A binder for this site on the UPF0102 protein Chy400_2915, from Chloroflexus aurantiacus, must cover a partly hydrophobic helix, find hydrogen-bond partners for an exposed strand, and accommodate an acidic loop. Every structure and effect on binding here comes from computation, not from experiment.

Target: MPTPKRRLGEVGEQAAAAYLERCGYTIIARNWRCRDGEIDLVAREGDQIVFVEVRTRHDQHALETITLAKQQRLVALAYHYLSAHDLPATTRWRIDVIALTARGGRIVDYDHVIAAVGED

Starting nanobody: QVQLVESGGGMVQPGGSLRLSCAASGFTVGKSWNSWVRRAPGKGPEWVSVILSGGSYISYADSVEGRFTISRDNAKNTLYLQMNSLKPEDTALYYCARLNGGYSGGPTYWGQGTQVTVSS

In silico complex, binder last:
């Protein structure tokens, strides 16, 4: 059986996907993997590909910003996704973070940070 | 005004080497995300390599990994692509690009390109 943290992460990713669909996004992939890592969700908003990192926080604890190393990894994963799917290098894309607040095994709040990864 | 000027392309035999240069003005290459992109005859633009700000993260497309090396010279504000063990399928127009490192991915600025032709 999955651990409580792993079970919550799976619920969190499903909740984030549902949230995005309610906001008019189309989900194109979930848990996409390559040798360099995994992208939690891949979505489309209009003509833009949106790579989504899903973060879950317990109770009142605020999530920290994504580390520089994680940001760099996510950028590399975005390019690997484009390459693996034969998408042009000119494809417009961005990386968002969806931070979910969990309480008692339920998702009780959402914080969607659009374009959360950049140079500064 | 941001400008990128590629040079160093030419004709080489399979197995040969070339070094491409990209002279940048209007921004500092060391503080931005930059990439090389190529467009082969009859194909759309394909990502080749990326170097993130500070030079701490570099990634390559699978098709060129181990053969190509991206680098930069901050004193000359110039990006390089060393291409070794060239193959006919590397024939393309090569572009240097500055990525939109704050808010959306994909190239924001790029040059006119430099032609690389690999043939017997």
């Amino acid at each position: 059986m999955p651990t409580p943290k792993r079970r919550l992460g799976e619920v969190g990713e499903q909740a984030a996907a549902a949230y995005l669909e309610r906001c008019g996004y189309t989900i194109i992939a979930r848990n996409w993997r390559c040798r360099d890592g995994e992208i939690d969700l891949v979505a489309r908003e209009g003509d833009q590909i949106v790579f989504v990192e899903v973060r879950t926080r317990h109770d009142q604890h605020a999530l920290e910003t994504i580390t520089l190393a994680k940001q760099q990894r996510l950028v590399a994963l975005a390019y690997h996704y484009l390459s693996a799917h034969d998408l042009p290098a000119t494809t417009r894309w961005r990386i968002d973070v969806i931070a979910l607040t969990a309480r008692g095994g339920r998702i009780v709040d959402y914080d969607h940070v659009i374009a959360a990864v950049g140079e500064d | 005004q941001v400008q990128l000027v590629e040079s160093g392309g030419g004709m080489v035999q399979p197995g040969g080497s070339l070094r491409l240069s990209c002279a940048a003005s209007g921004f500092t290459v060391g503080k931005s995300w930059n990439s090389w992109v190529r467009r082969a005859p009859g194909k759309g633009p394909e990502w080749v390599s990326v170097i993130l700000s500070g030079g701490s993260y570099i990634s390559y497309a699978d098709s060129v990994e181990g053969r190509f090396t991206i680098s930069r010279d901050n004193a000359k504000n110039t990006l390089y692509l060393q291409m070794n063990s060239l193959k006919p399928e590397d024939t393309a127009l090569y572009y240097c690009a500055r990525l939109n490192g704050g808010y959306s991915g994909g190239p924001t600025y790029w040059g006119q390109g430099t032609q690389v032709t690999v043939s017997s």

Residues are numbered sequentially along each chain, not by an antibody scheme. Each mutant is made from, and compared with, the template, meaning the best design so far.

## Position 33

What does W33Y in CDR1 do?

It is predicted to be tolerated, without benefit, so W33 stays. Either ring rests against target V75, G118 and E119, and tyrosine adds a hydrogen bond to the G118 backbone. That bond may offset its smaller surface.

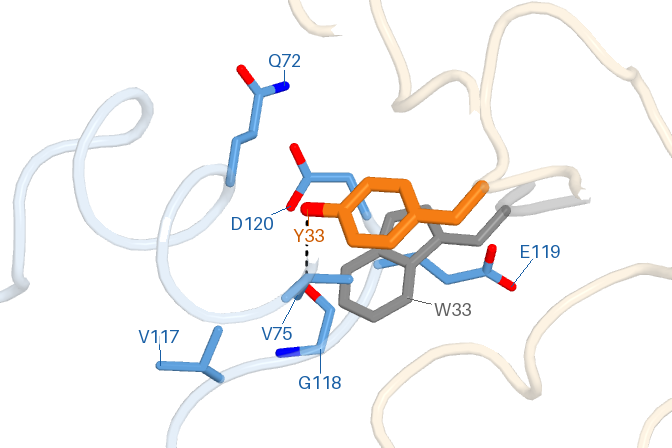
W33Y near target V75, G118 and E119, with the old side chain gray, the new one orange and target residues blue. These views use one predicted model apiece and draw its polar contacts as dashes; the text goes by what most predictions agree on, which may be fewer bonds.

## Position 104

How does S104G in CDR3 fare?

It comes out slightly ahead in the prediction and becomes the template. Serine only grazes target R92 and W93, and glycine is similarly loose beside Q48, W93 and R94. These contacts explain little, though glycine may let the loop bend more comfortably.

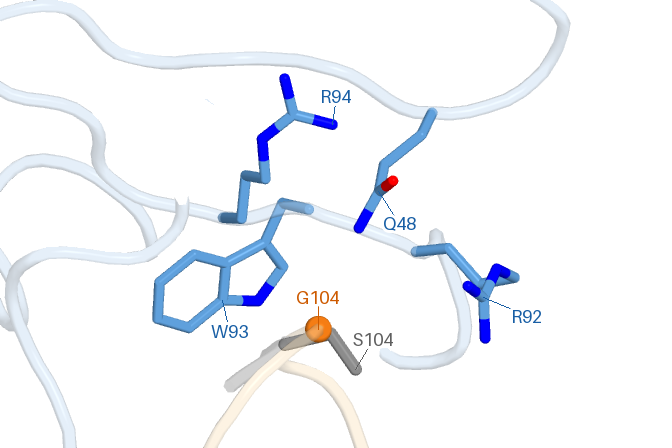
S104G beside target Q48, R92, W93 and R94.

## Positions 57 and 104

What happens with Y57E+G104I, in CDR2 and CDR3?

Predicted binding is far weaker, and the pair is dropped. Tyrosine lies against Q72 and A76 of the target helix, whereas glutamate meets L68, A69 and Q72. Isoleucine makes only glancing contacts. The pose shifts, and binder S59 loses its hydrogen bond to target H80. Exchanging a ring for a charge, stiffening CDR3, or both could be responsible.

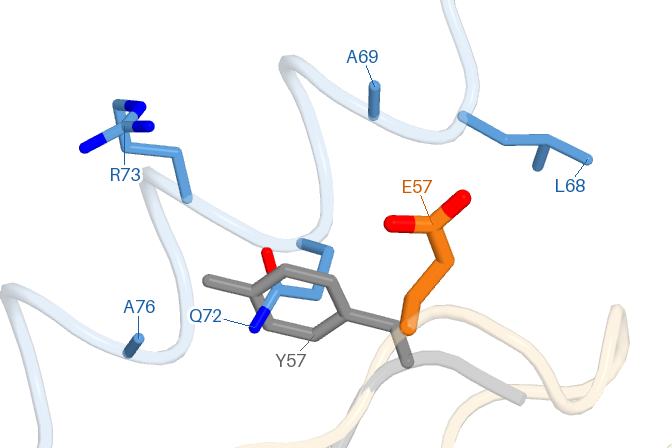
Y57E among target L68, A69, Q72, R73 and A76.

## Position 31

Does K31H in CDR1 make a difference?

Predicted binding hardly changes, and K31 remains. Both side chains merely brush target E119, so lysine's charge probably contributes little. The backbone hydrogen bond between binder G105 and target W93 disappears, perhaps balanced by a new bond from binder S56 to target Q72.

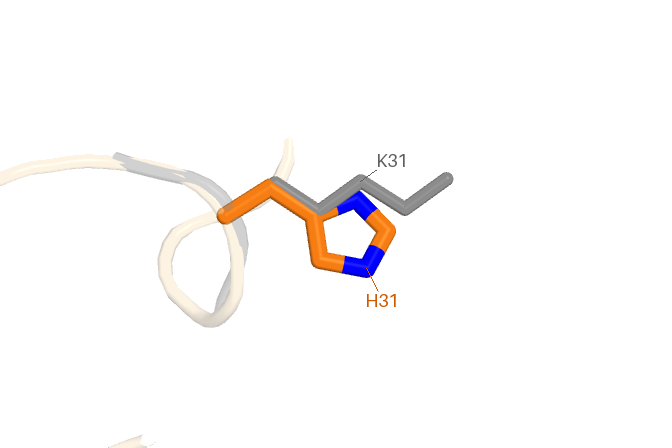
K31H, with no target residue near enough to be drawn.

## Position 101

What follows from G101L in CDR3?

The modelled interface deteriorates, so glycine is kept. Its backbone hydrogen-bonds to that of target E119, while leucine simply leans against this residue. Nonpolar contact seems a poor substitute here, and binder W33 and L52 also lose contacts with the target helix.

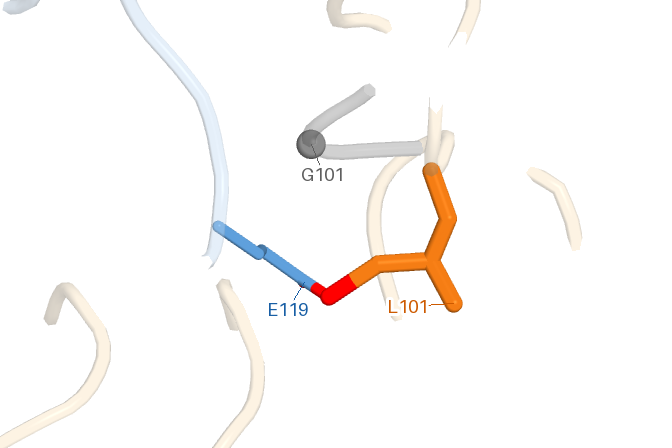
G101L beside target E119, with the old binder overlaid on the new pose.

## Positions 33 and 101

How do those earlier replacements behave together as W33Y+G101L?

This mutant comes out slightly behind in the prediction and is set aside. Y33 keeps target V75 but covers less of the acidic loop than tryptophan. L101 again forfeits the backbone bond to target E119, but now nestles against W93, V117 and G118. This more hydrophobic setting may explain why the penalty is milder than with G101L alone.

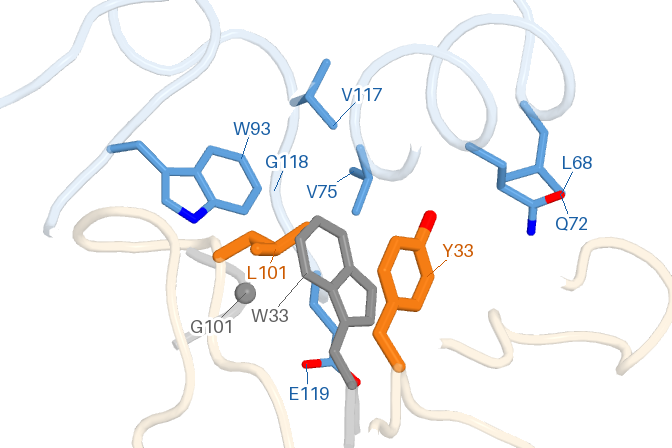
W33Y+G101L near target V75, W93, V117, G118 and E119.

## Positions 32 and 103

Where does S32K+Y103I, in CDR1 and CDR3, leave the design?

It finishes about level in the prediction, and the template stands. Serine scarcely reaches target E119, whereas lysine forms a salt bridge with it. Binder R98 loses its own bridge to E119, suggesting that one positive partner simply replaces another. At position 103, isoleucine, like tyrosine, only skims the target around A115.

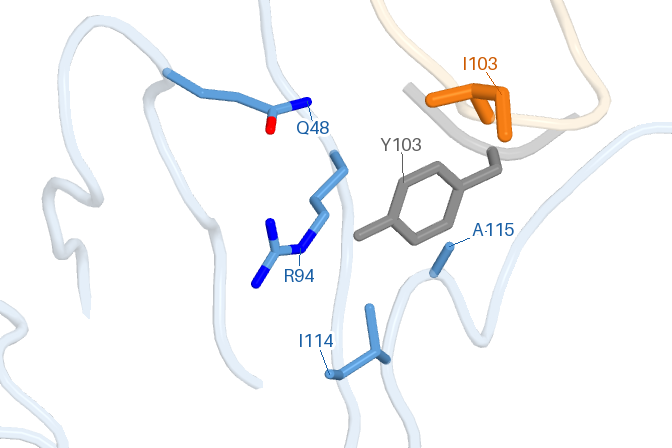
Y103I beside target Q48, R94, I114 and A115.

## Position 32

And what about S32Y in CDR1?

By the model, this mutant is less likely to bind, so serine stays. The ring lies against target E119, and binder R98 again loses its salt bridge. Unlike lysine, tyrosine brings no compensating charge, which may account for the difference. Binder P107 also loses contact with target T90.

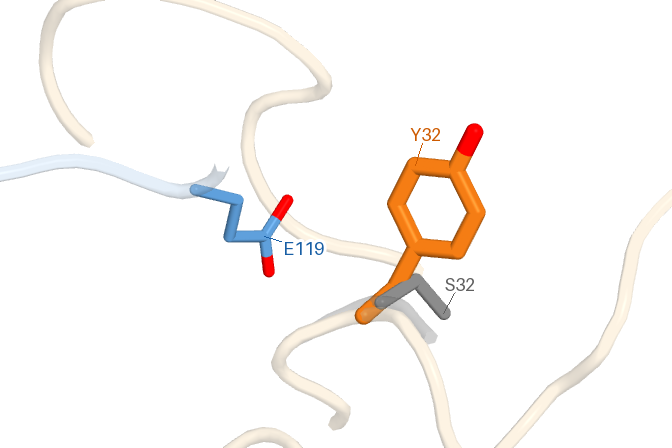
S32Y next to target E119.

## Position 107

What is the effect of P107L in CDR3?

Predicted binding is slightly stronger, making this the new template. Both residues sit against target T90, but leucine's longer, flexible side chain may fit the surrounding patch better. In later models it also reaches target Y79 and A89.

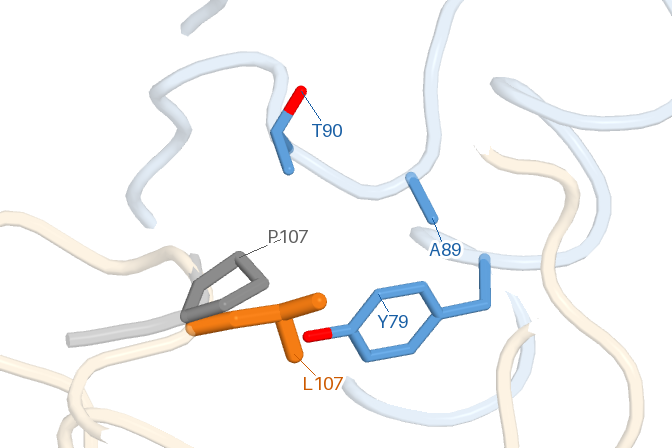
P107L near target Y79, A89 and T90.

## Positions 59 and 98

How does the design respond to S59R+R98K, in CDR2 and CDR3?

The modelled interface deteriorates sharply, and neither replacement is kept. R59 trades serine's hydrogen bond to target H80 for a salt bridge with D36 and contact with A76. K98 preserves the bridge to target E119. Elsewhere, binder G105 loses its backbone bond to target W93, and binder P45 parts from target T90. The extra charge pair may come at the expense of overall fit, though neither replacement can be blamed individually.

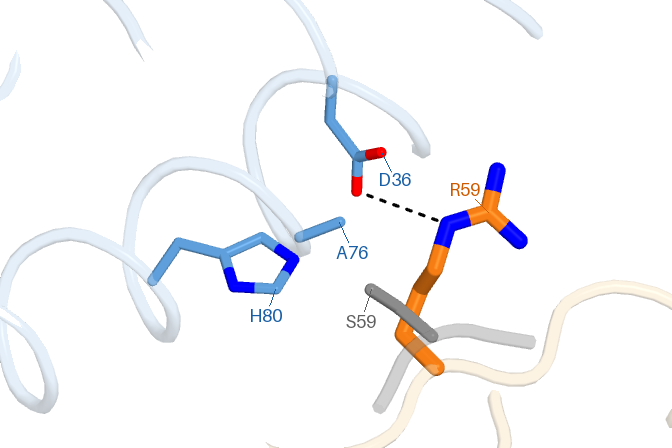
S59R among target D36, A76 and H80.

## Positions 52 and 99

What comes of L52F+L99I, in CDR2 and CDR3?

The pair is predicted to be advantageous and enters the template. F52 retains leucine's contacts with target Q72 and V75 and adds A76. I99 holds on to target Y79 and also reaches W93, so its different branching may suit these aromatic neighbours. Binder G102 and Y103 gain backbone hydrogen bonds to target V117 and Q48, respectively. This mutant alone cannot show which replacement matters.

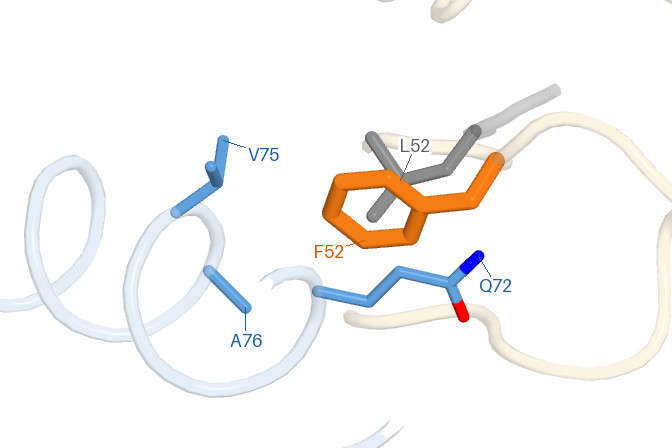
L52F against target Q72, V75 and A76.

## Positions 105 and 107

What does G105F+L107W do in CDR3?

It is predicted to be damaging and is discarded. G105 uses its backbone to hydrogen-bond with target R92 and W93, while phenylalanine gives up those bonds and lies on Y79 and A89. Binder L107 covers that same patch in the template, but tryptophan only grazes target A89 and T90. The two large rings may be competing for limited room.

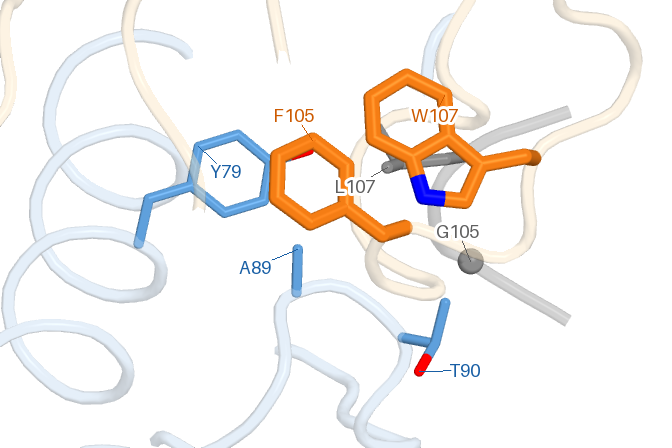
G105F+L107W near target Y79, A89 and T90, with the old binder overlaid on the new pose.

## Position 52

What if F52L restores leucine in CDR2?

Predicted binding is about the same, and the template keeps F52. Leucine still meets target Q72 and V75, though it misses A76. Since the ring appears dispensable, L99I is the likelier source of the gain from L52F+L99I.

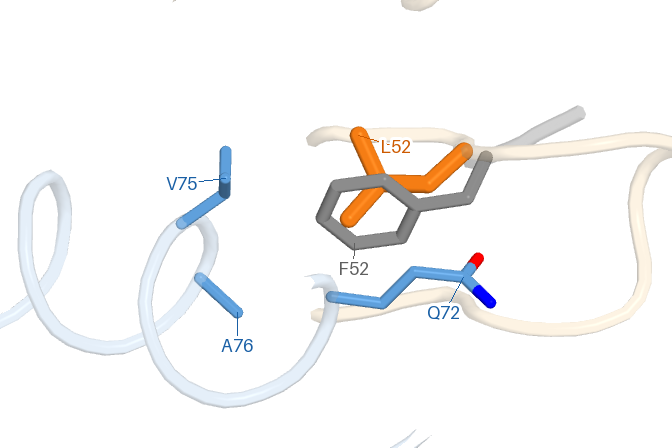
F52L against target Q72, V75 and A76.

## Position 103

How does Y103E in CDR3 turn out?

It is predicted to be tolerated, but offers no gain and is not adopted. Tyrosine rests on target I114 and A115 and bonds through its backbone to Q48, whereas glutamate finds no lasting contact. These interactions may be peripheral, or offset by new ones between binder W33 and target V117 and D120.

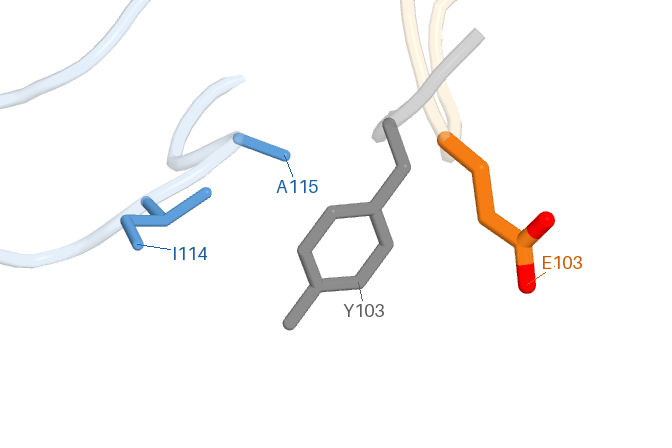
Y103E near target I114 and A115.

## Position 101 again

Does G101T in CDR3 alter the picture?

The mutant comes out level in the prediction, so glycine remains. Both residues lightly touch target V117, G118 and E119. In this template glycine already lacks its backbone bond to E119, which may be why threonine costs less than leucine does earlier. Binder R98 loses its salt bridge without an evident net penalty.

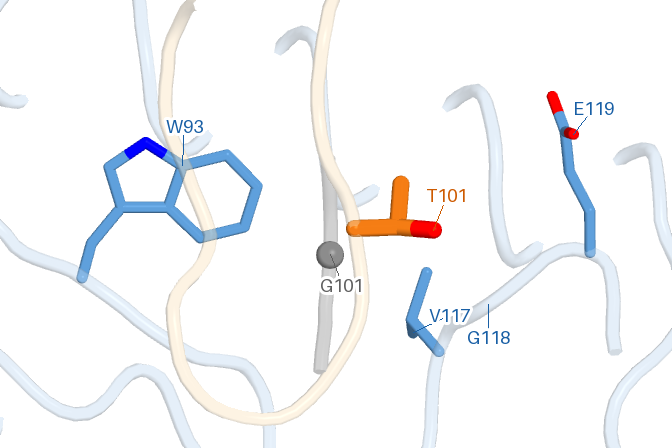
G101T near target W93, V117, G118 and E119.

## The resulting design

The best design overall is S104G+P107L+L52F+L99I. It comes out far ahead of the start in the prediction, with a confidently modelled interface.

Its sequence: QVQLVESGGGMVQPGGSLRLSCAASGFTVGKSWNSWVRRAPGKGPEWVSVIFSGGSYISYADSVEGRFTISRDNAKNTLYLQMNSLKPEDTALYYCARINGGYGGGLTYWGQGTQVTVSS

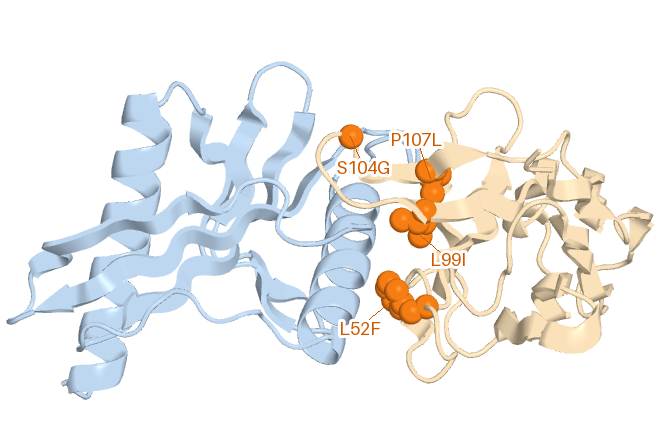
The final complex, with the target pale blue, the binder pale orange and side chains that differ from the start as orange spheres.

## What the target wants

The predictions favor aromatic and aliphatic cover for the target helix, supplied by binder W33, W47, F52 and Y57. Tyrosine also serves at 33, and leucine at 52. Branched hydrophobic side chains suit CDR3, with I99 against target Y79 and W93, and L107 against target Y79, A89 and T90. Binder framework residues V37 and P45 cover the target loop around A89.

Small residues are favored for the polar contacts: binder G104 and G105 bring their backbones to target R92 and W93, and binder S59 hydrogen-bonds to target D36 and H80. Binder R98 pairs with target E119, although that bridge is not always needed. Binder positions 31 and 103 appear permissive.

The models argue against tyrosine at binder position 32, leucine at 101, and the combinations Y57E+G104I, S59R+R98K and G105F+L107W. Added bulk or charge tends to fare poorly when it displaces existing packing and hydrogen bonds.